# Sequence edits to a minibinder against a ComEA family DNA-binding protein

Target, a ComEA family DNA-binding protein from Mycobacteriales (possibly a single domain of it): MRPRSVGCCRRTERRPTAGALGEAAAPGRVSLNSATEADLDALPGVGPVTAAAIVAWREENGPFASVEQLAEVTGIGPARLQKLTDLVVP

Starting design, a minibinder of 93 residues: SPEERRERRQLIRLFFDFLFRLRNAGDAISEETARRIIDELDRMLRRNPDLARFLKRHNRRFLERAGGLSPYARRLARELLRRIDRVDRAFNQ

Co-folded model of the target and the binder:
Amino acid sequence: MRPRSVGCCRRTERRPTAGALGEAAAPGRVSLNSATEADLDALPGVGPVTAAAIVAWREENGPFASVEQLAEVTGIGPARLQKLTDLVVP
Amino acid sequence: SPEERRERRQLIRLFFDFLFRLRNAGDAISEETARRIIDELDRMLRRNPDLARFLKRHNRRFLERAGGLSPYARRLARELLRRIDRVDRAFNQ
């Protein structure tokens, strides 16, 4: 019986390209949809509560479709959103 | 339903708004105002009890990571945690 290794082909070997969510974060930018709370907390003007709120938002509402949706998150007003626009991507 | 999704978003938003105020201006929140907010969160949570475990996790993390909270603000966060925990236990039993 030789079931090992041959069946170790993960579905991810050929990583099918998912349209809207297949994009890796650009260098120097943080992905809103894949970032951890720690990654988000490191952003200027984003503290622990706001970082947790971002993660909570996407868990309840699904992936961010645009950076502008951060306006719906606790602690992100217009000025902070403008500053974050250059630092994050969906 | 759309109305249920709206209430769930409102609950989560109010929860994080409260934590944000506790961290940034907690001593400015009167006892009366804090009780109204906690009571409203409790009412909304009882209508959406499956969110209790989720909010409990975030409330605990807030308390663990909020080294600079005043005793008053910390007490308010702990009171909210007790309310959430009660709903979580009732829902998951």

The site on the target comprised a helical stretch from Val49 to Asn61, the helix residues Glu37 and Glu72, and a loop bearing Thr74 and Gly75. Its center, around Val49, Ala52, Ala53 and Ala56, was nonpolar, and glutamates lined its margins. The binder faced it with helices 1 and 3, presenting phenylalanines to the center and arginines to the margins.

All structures and changes in binding described here were computed, and none was measured. Every edit was made in the binder, and each mutant was compared with its parent, the best design up to that point.

1. The mutant p.Arg9Leu + p.Arg13Val + p.Asp17Asn + p.Leu19Lys was computed to be strongly unfavorable. In the parent's helix 1, Arg9 lay against target Asn61, Arg13 hydrogen-bonded to the backbone of target Glu72 and rested on target Thr74, Asp17 hydrogen-bonded to that threonine, and Leu19 grazed target Val49. The mutant could not be placed reliably on the target. Losing long, cationic side chains beside an acidic surface may have contributed, but no edit was isolated.

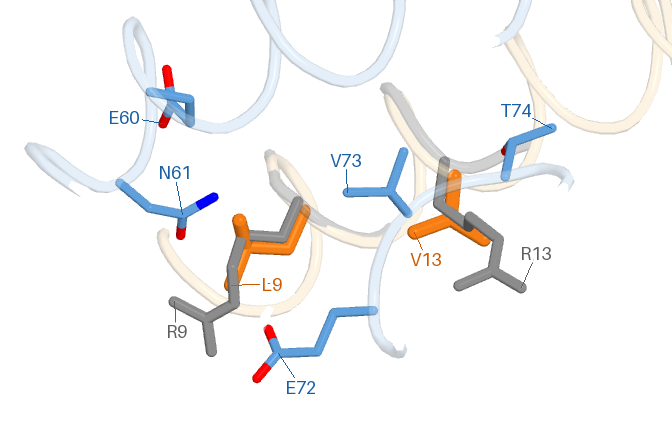
The edits p.Arg13Val and p.Arg9Leu, overlaid on the parent's pose near target Asn61, Glu72 and Thr74, with old side chains in gray, new ones in orange and target residues in blue. Dashes in these pictures mark polar contacts in a single prediction; a bond that most other predictions lack is treated as absent in the text.

2. With p.Phe20Gly + p.Phe54Lys + p.His58Phe + p.Arg61Lys, the modelled interaction became much weaker. Binder Phe20 had covered target Val49, Thr74 and Gly75. On helix 3, Phe54 had lain on target Ala56 and Glu59, His58 had skimmed the surface, and Arg61 had formed a salt bridge with target Glu37. No dependable complex emerged, plausibly because glycine and lysine replaced so much nonpolar surface; glycine also tends to destabilize helices.

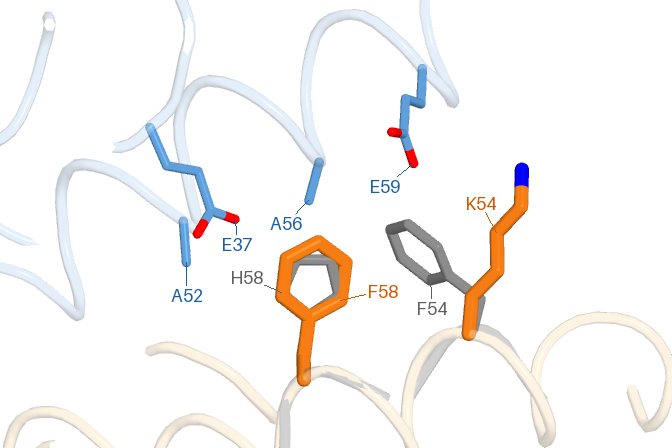
The edits p.His58Phe and p.Phe54Lys, overlaid on the parent's pose beside target Glu37, Ala52, Ala56 and Glu59.

3. The combination p.Phe16Tyr + p.Asp17Tyr + p.Leu19Met + p.Phe54Tyr was also predicted to be highly unfavorable, and its binding geometry was uncertain. Binder Phe16 had sat centrally on target Ala52, Ala53, Ala56 and Thr74. Alanine side chains offer a tyrosine hydroxyl no partner, although the bulky replacement of Asp17 beside target Thr74 could equally have been responsible.

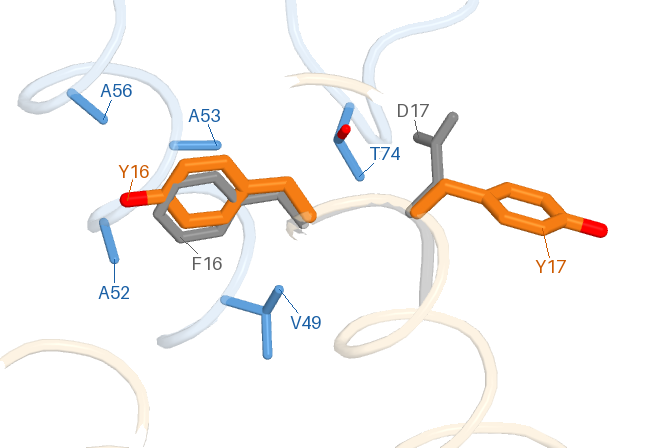
The edits p.Phe16Tyr and p.Asp17Tyr, overlaid on the parent's pose at target Ala52, Ala53, Ala56 and Thr74.

4. On its own, p.Phe20Leu weakened the modelled interaction sharply. The phenylalanine ring had spanned target Val49 and the loop residues Thr74 and Gly75, whereas the mutant had no well-defined position. Leucine is hydrophobic but smaller, and may have covered too little of this patch to secure this particular parent.

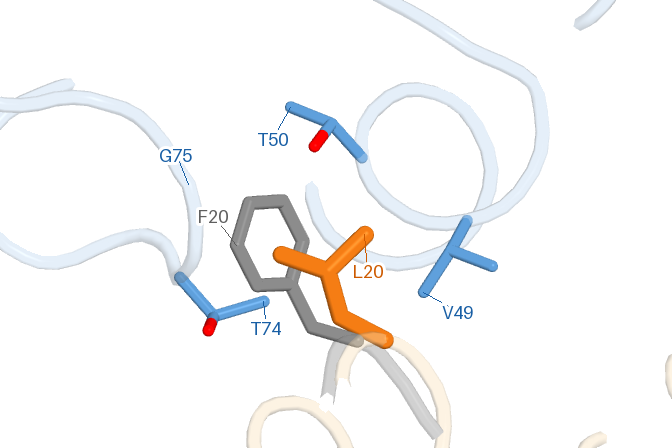
The edit p.Phe20Leu beside target Val49, Thr50, Thr74 and Gly75.

5. The single edit p.Arg9Gln carried a large computed penalty. Binder Arg9 had leaned on target Asn61 without forming a salt bridge, and the glutamine version yielded no trustworthy complex. That modest contact hardly explained so large an effect, though this parent may have depended on the charge near the target's glutamates.

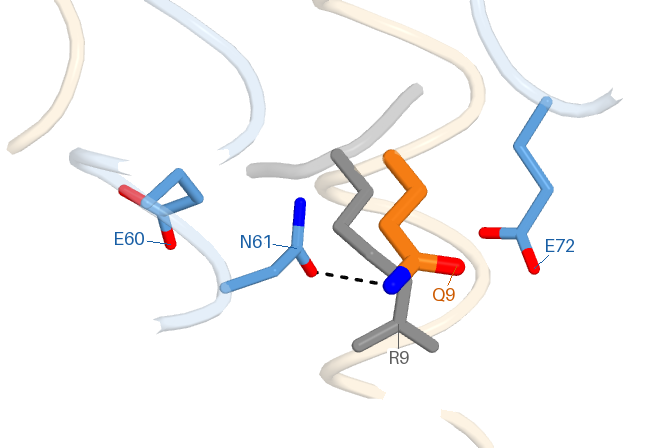
The edit p.Arg9Gln near target Glu60, Asn61 and Glu72.

6. For p.Asp17Ser + p.Phe20Leu, the prediction was again very unfavorable. Both binder residues had met target Thr74, the aspartate through a hydrogen bond and the ring through packing, and the new contacts could not be established. Since p.Phe20Leu had done comparable damage alone, the result showed only that serine did not rescue it.

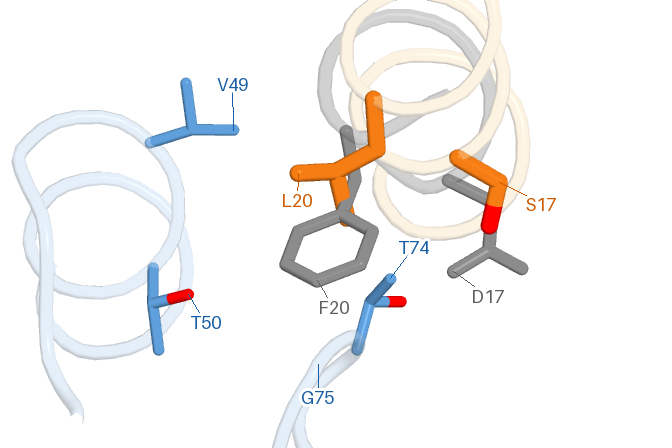
The edits p.Phe20Leu and p.Asp17Ser near target Val49, Thr74 and Gly75.

7. Introducing p.Arg9Tyr + p.His58Leu left the modelled interaction far weaker, with no settled binding mode. The pair replaced the arginine on target Asn61 and a histidine lying loosely near target Glu37, Ala52 and Ala56. Both substitutes were less polar, which may have suited the acidic margins poorly, but their effects could not be separated.

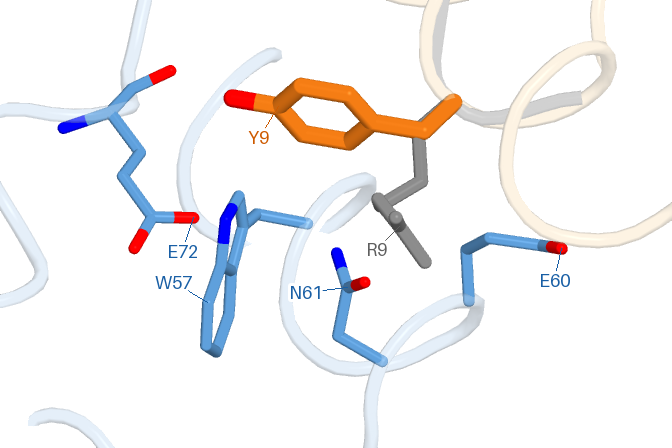
The edit p.Arg9Tyr, overlaid on the parent's pose near target Trp57, Glu60, Asn61 and Glu72.

8. The edit p.Leu51Tyr was computed to be markedly unfavorable. Leu51, on binder helix 3, had only brushed target Glu60, yet the mutant could not be positioned with confidence. The contacts did not account for this; the larger ring may have disturbed the binder's own packing.

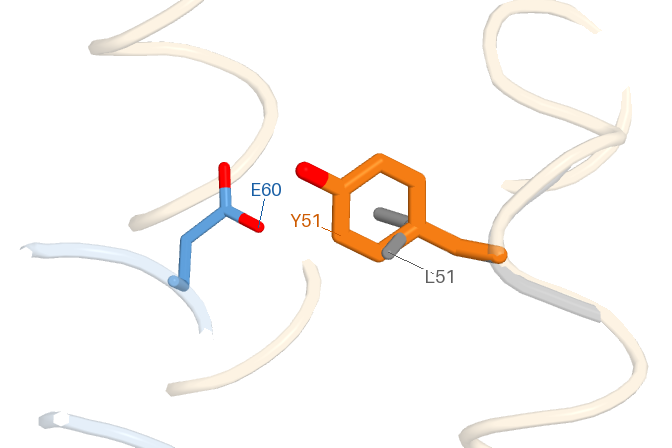
The edit p.Leu51Tyr, overlaid on the parent's pose beside target Glu60.

9. After p.Arg8Asn, the modelled interaction was greatly weakened and the arrangement of the complex was unclear. Arg8, early in binder helix 1, had formed a salt bridge with target Glu60. Asparagine is neutral and much shorter, so loss of this ion pair was the likeliest cause.

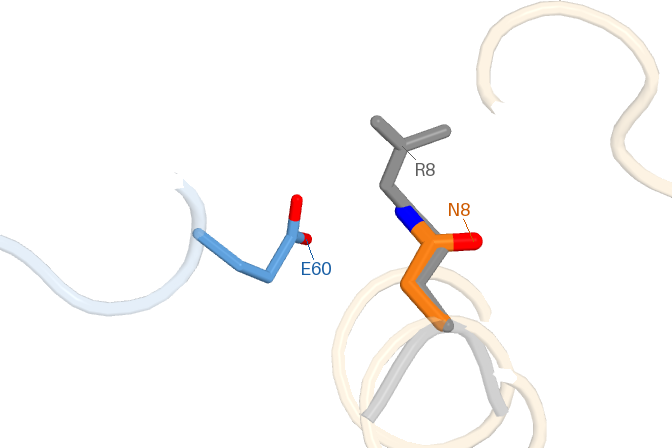
The edit p.Arg8Asn, overlaid on the parent's pose opposite target Glu60.

10. The substitution p.Leu19Gln proved strongly unfavorable in the computation and gave no reliable placement. Binder Leu19 had made only glancing contact with target Val49, seemingly too little to explain the loss. It may instead have supported the binder's fold or the neighboring phenylalanines, a role less suited to a polar amide.

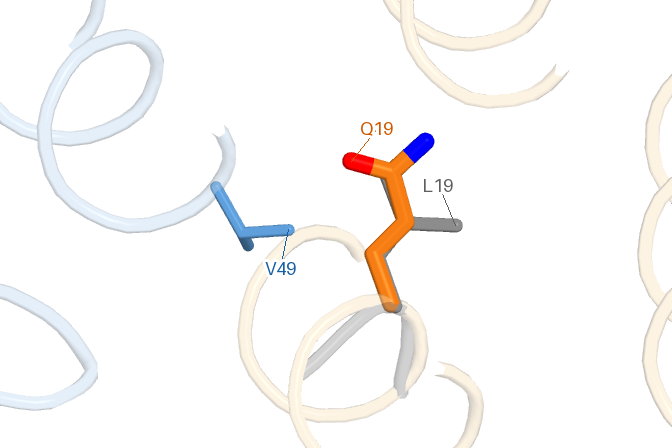
The edit p.Leu19Gln, overlaid on the parent's pose near target Val49.

11. With p.Leu19Phe + p.Leu51Val, the modelled interaction also weakened severely. The binder's leucines had been at the fringe of the interface, near target Val49 and Glu60 respectively. Both replacements were hydrophobic, yet no convincing complex formed, suggesting that side-chain shape mattered at one or both positions. The starting design remained the parent.

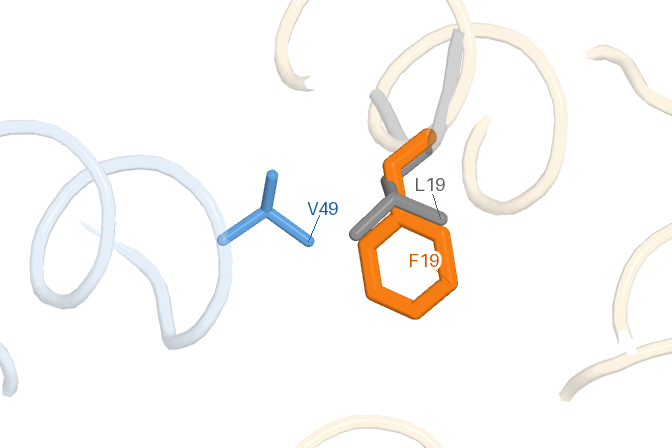
The edit p.Leu19Phe, overlaid on the parent's pose near target Val49.

12. The edit p.Arg23Ala was computed to be favorable. Arg23, on binder helix 1, had lain across target Pro48 and Val49, whereas alanine only just reached the valine. Less contact was thus an advantage, perhaps because a flexible, charged group no longer sat against a nonpolar patch without an acidic partner. This mutant became the parent.

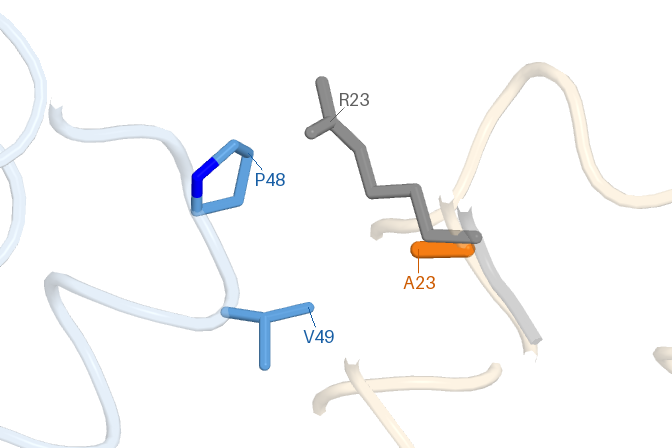
The edit p.Arg23Ala beside target Pro48 and Val49.

13. On the new parent, p.Arg8Met + p.Phe16Tyr + p.Phe54Tyr + p.Phe62Ile made the modelled interaction much weaker and left its geometry unresolved. The edits removed the charge paired with target Glu60, added hydroxyls to the rings over target Ala56, and shrank the helix 3 residue resting on target Val49. The loss of binder Arg8 echoed mutant 9, but any of the edits could have contributed.

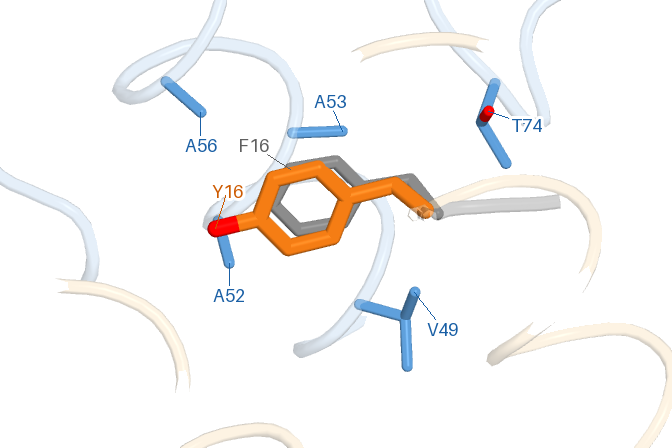
The edit p.Phe16Tyr, overlaid on the parent's pose at target Val49, Ala52, Ala53, Ala56 and Thr74.

14. Repeated with Ala23 in place, p.Asp17Ser + p.Phe20Leu was still computed to be highly unfavorable. In this parent, binder Asp17 held target Thr74 by hydrogen bonding that also involved backbone, while Phe20 again covered target Val49, Thr74 and Gly75. The mutant found no dependable position, so Ala23 did not compensate for shortening both side chains facing the loop.

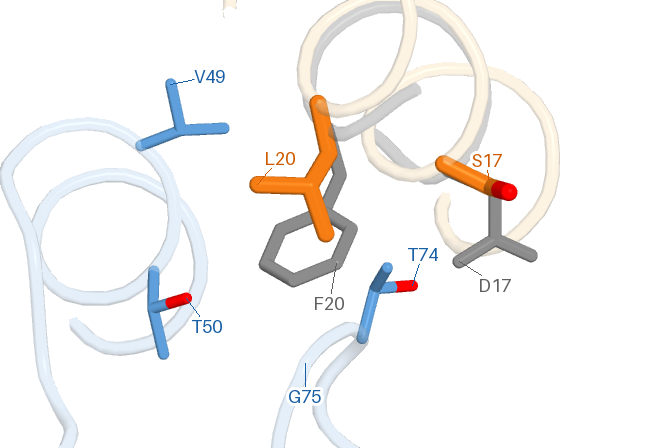
The edits p.Phe20Leu and p.Asp17Ser in the Ala23 parent, near target Val49, Thr74 and Gly75.

15. The set p.Arg9Gln + p.Phe20Leu + p.Arg61Lys + p.Glu64Arg strengthened the modelled interaction. Binder Gln9 stayed against target Asn61 and added a hydrogen bond to it. Leu20 retained target Val49 and Thr74 but not Gly75, and Lys61 preserved the salt bridge with target Glu37. Position 64, on helix 3, made no lasting contact before or after, although its charge reversal may have improved attraction to the acidic site. No single edit could be credited. Notably, p.Arg9Gln and p.Phe20Leu had each been very unfavorable alone in the starting design, so their effects depended on the surrounding sequence. All four edits were carried forward.

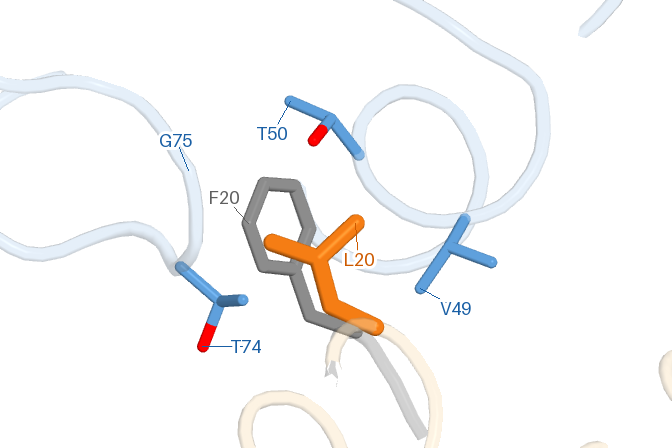
The edit p.Phe20Leu beside target Val49, Thr50, Thr74 and Gly75.

16. The pair p.Leu11Ile + p.Phe54Met was computed to be favorable. Binder position 11, on helix 1, had no persistent target contact in either form. Met54 lay on target Ala56 and Glu59 as the phenylalanine had, while binder Arg13 ceased to pack against target Thr74. The contacts did not explain the gain; flexible methionine may have fitted better, or isoleucine may have acted within the binder. Both edits were retained.

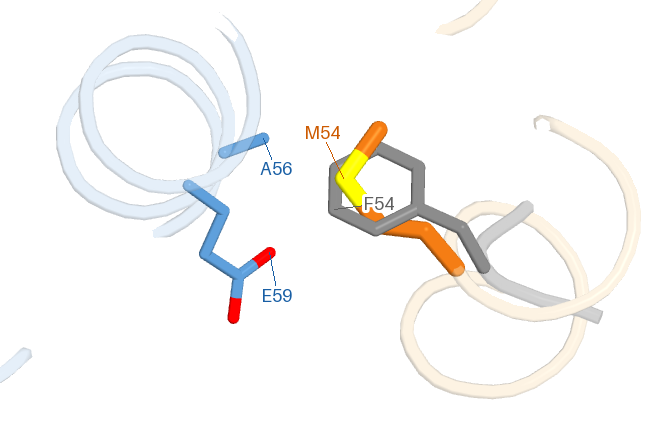
The edit p.Phe54Met against target Ala56 and Glu59.

17. With p.Phe16Tyr + p.Leu20Tyr + p.Phe62Met + p.Arg65Ala, the modelled interaction became far weaker. In the parent, binder Phe16 occupied the alanine patch, Leu20 and Phe62 both rested on target Val49, and Arg65 of helix 3 formed a salt bridge with target Glu37. The mutant could not be located reliably. Hydroxyls at the nonpolar center and the missing ion pair were both plausible causes, and the edits were discarded.

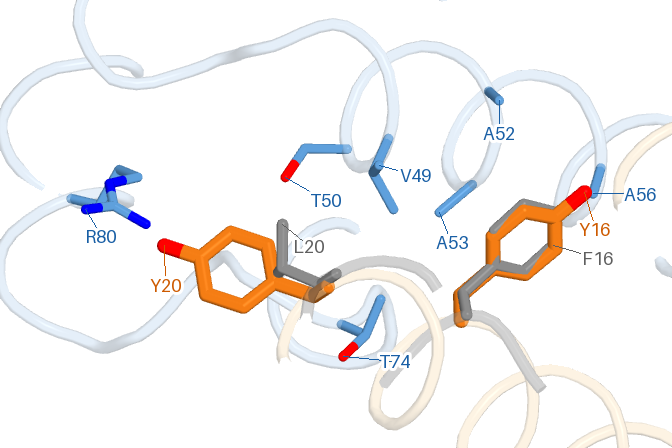
The edits p.Phe16Tyr and p.Leu20Tyr near target Val49, Ala52, Ala53, Ala56 and Thr74.

The best design overall was mutant 16, which carried p.Arg9Gln + p.Leu11Ile + p.Phe20Leu + p.Arg23Ala + p.Phe54Met + p.Arg61Lys + p.Glu64Arg. Its modelled interaction was far stronger than that of the starting design, and its interface was predicted with confidence.

Final sequence: SPEERRERQQIIRLFFDFLLRLANAGDAISEETARRIIDELDRMLRRNPDLARMLKRHNRKFLRRAGGLSPYARRLARELLRRIDRVDRAFNQ

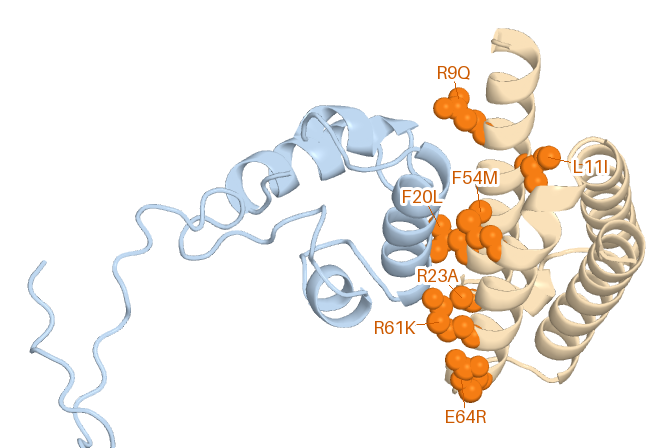
The whole final complex, with the target in pale blue, the binder in pale orange and side chains that differ from the start as orange spheres.

Taken together, the predictions favored a hydrophobic center. Binder Phe16 covered target Ala52, Ala53, Ala56 and Thr74, binder Leu20 and Phe62 shared target Val49, and binder Met54 lay over target Ala56 and Glu59. Leucine at position 20 was accepted only alongside other edits. Near target Pro48 and Val49, a small residue at binder position 23 was preferred to arginine.

Around this center, the predictions favored long, basic side chains facing the target's glutamates: binder Arg8 for Glu60, Arg57 for Glu59, and Lys61 and Arg65 for Glu37. Binder Ile12 also packed against target Glu60, and Arg13 made a backbone hydrogen bond with target Thr74. Binder His58 bridged the two zones, lying on target Ala52 and Ala56 while hydrogen-bonding to target Glu59.

The predictions argued against removing the charge at binder position 8 and against replacing Leu19 or Leu51, despite the slight contacts of those leucines. Tyrosine at position 16 and replacements of Asp17 appeared only in unfavorable mutants, but never alone, so the case for avoiding them was less direct.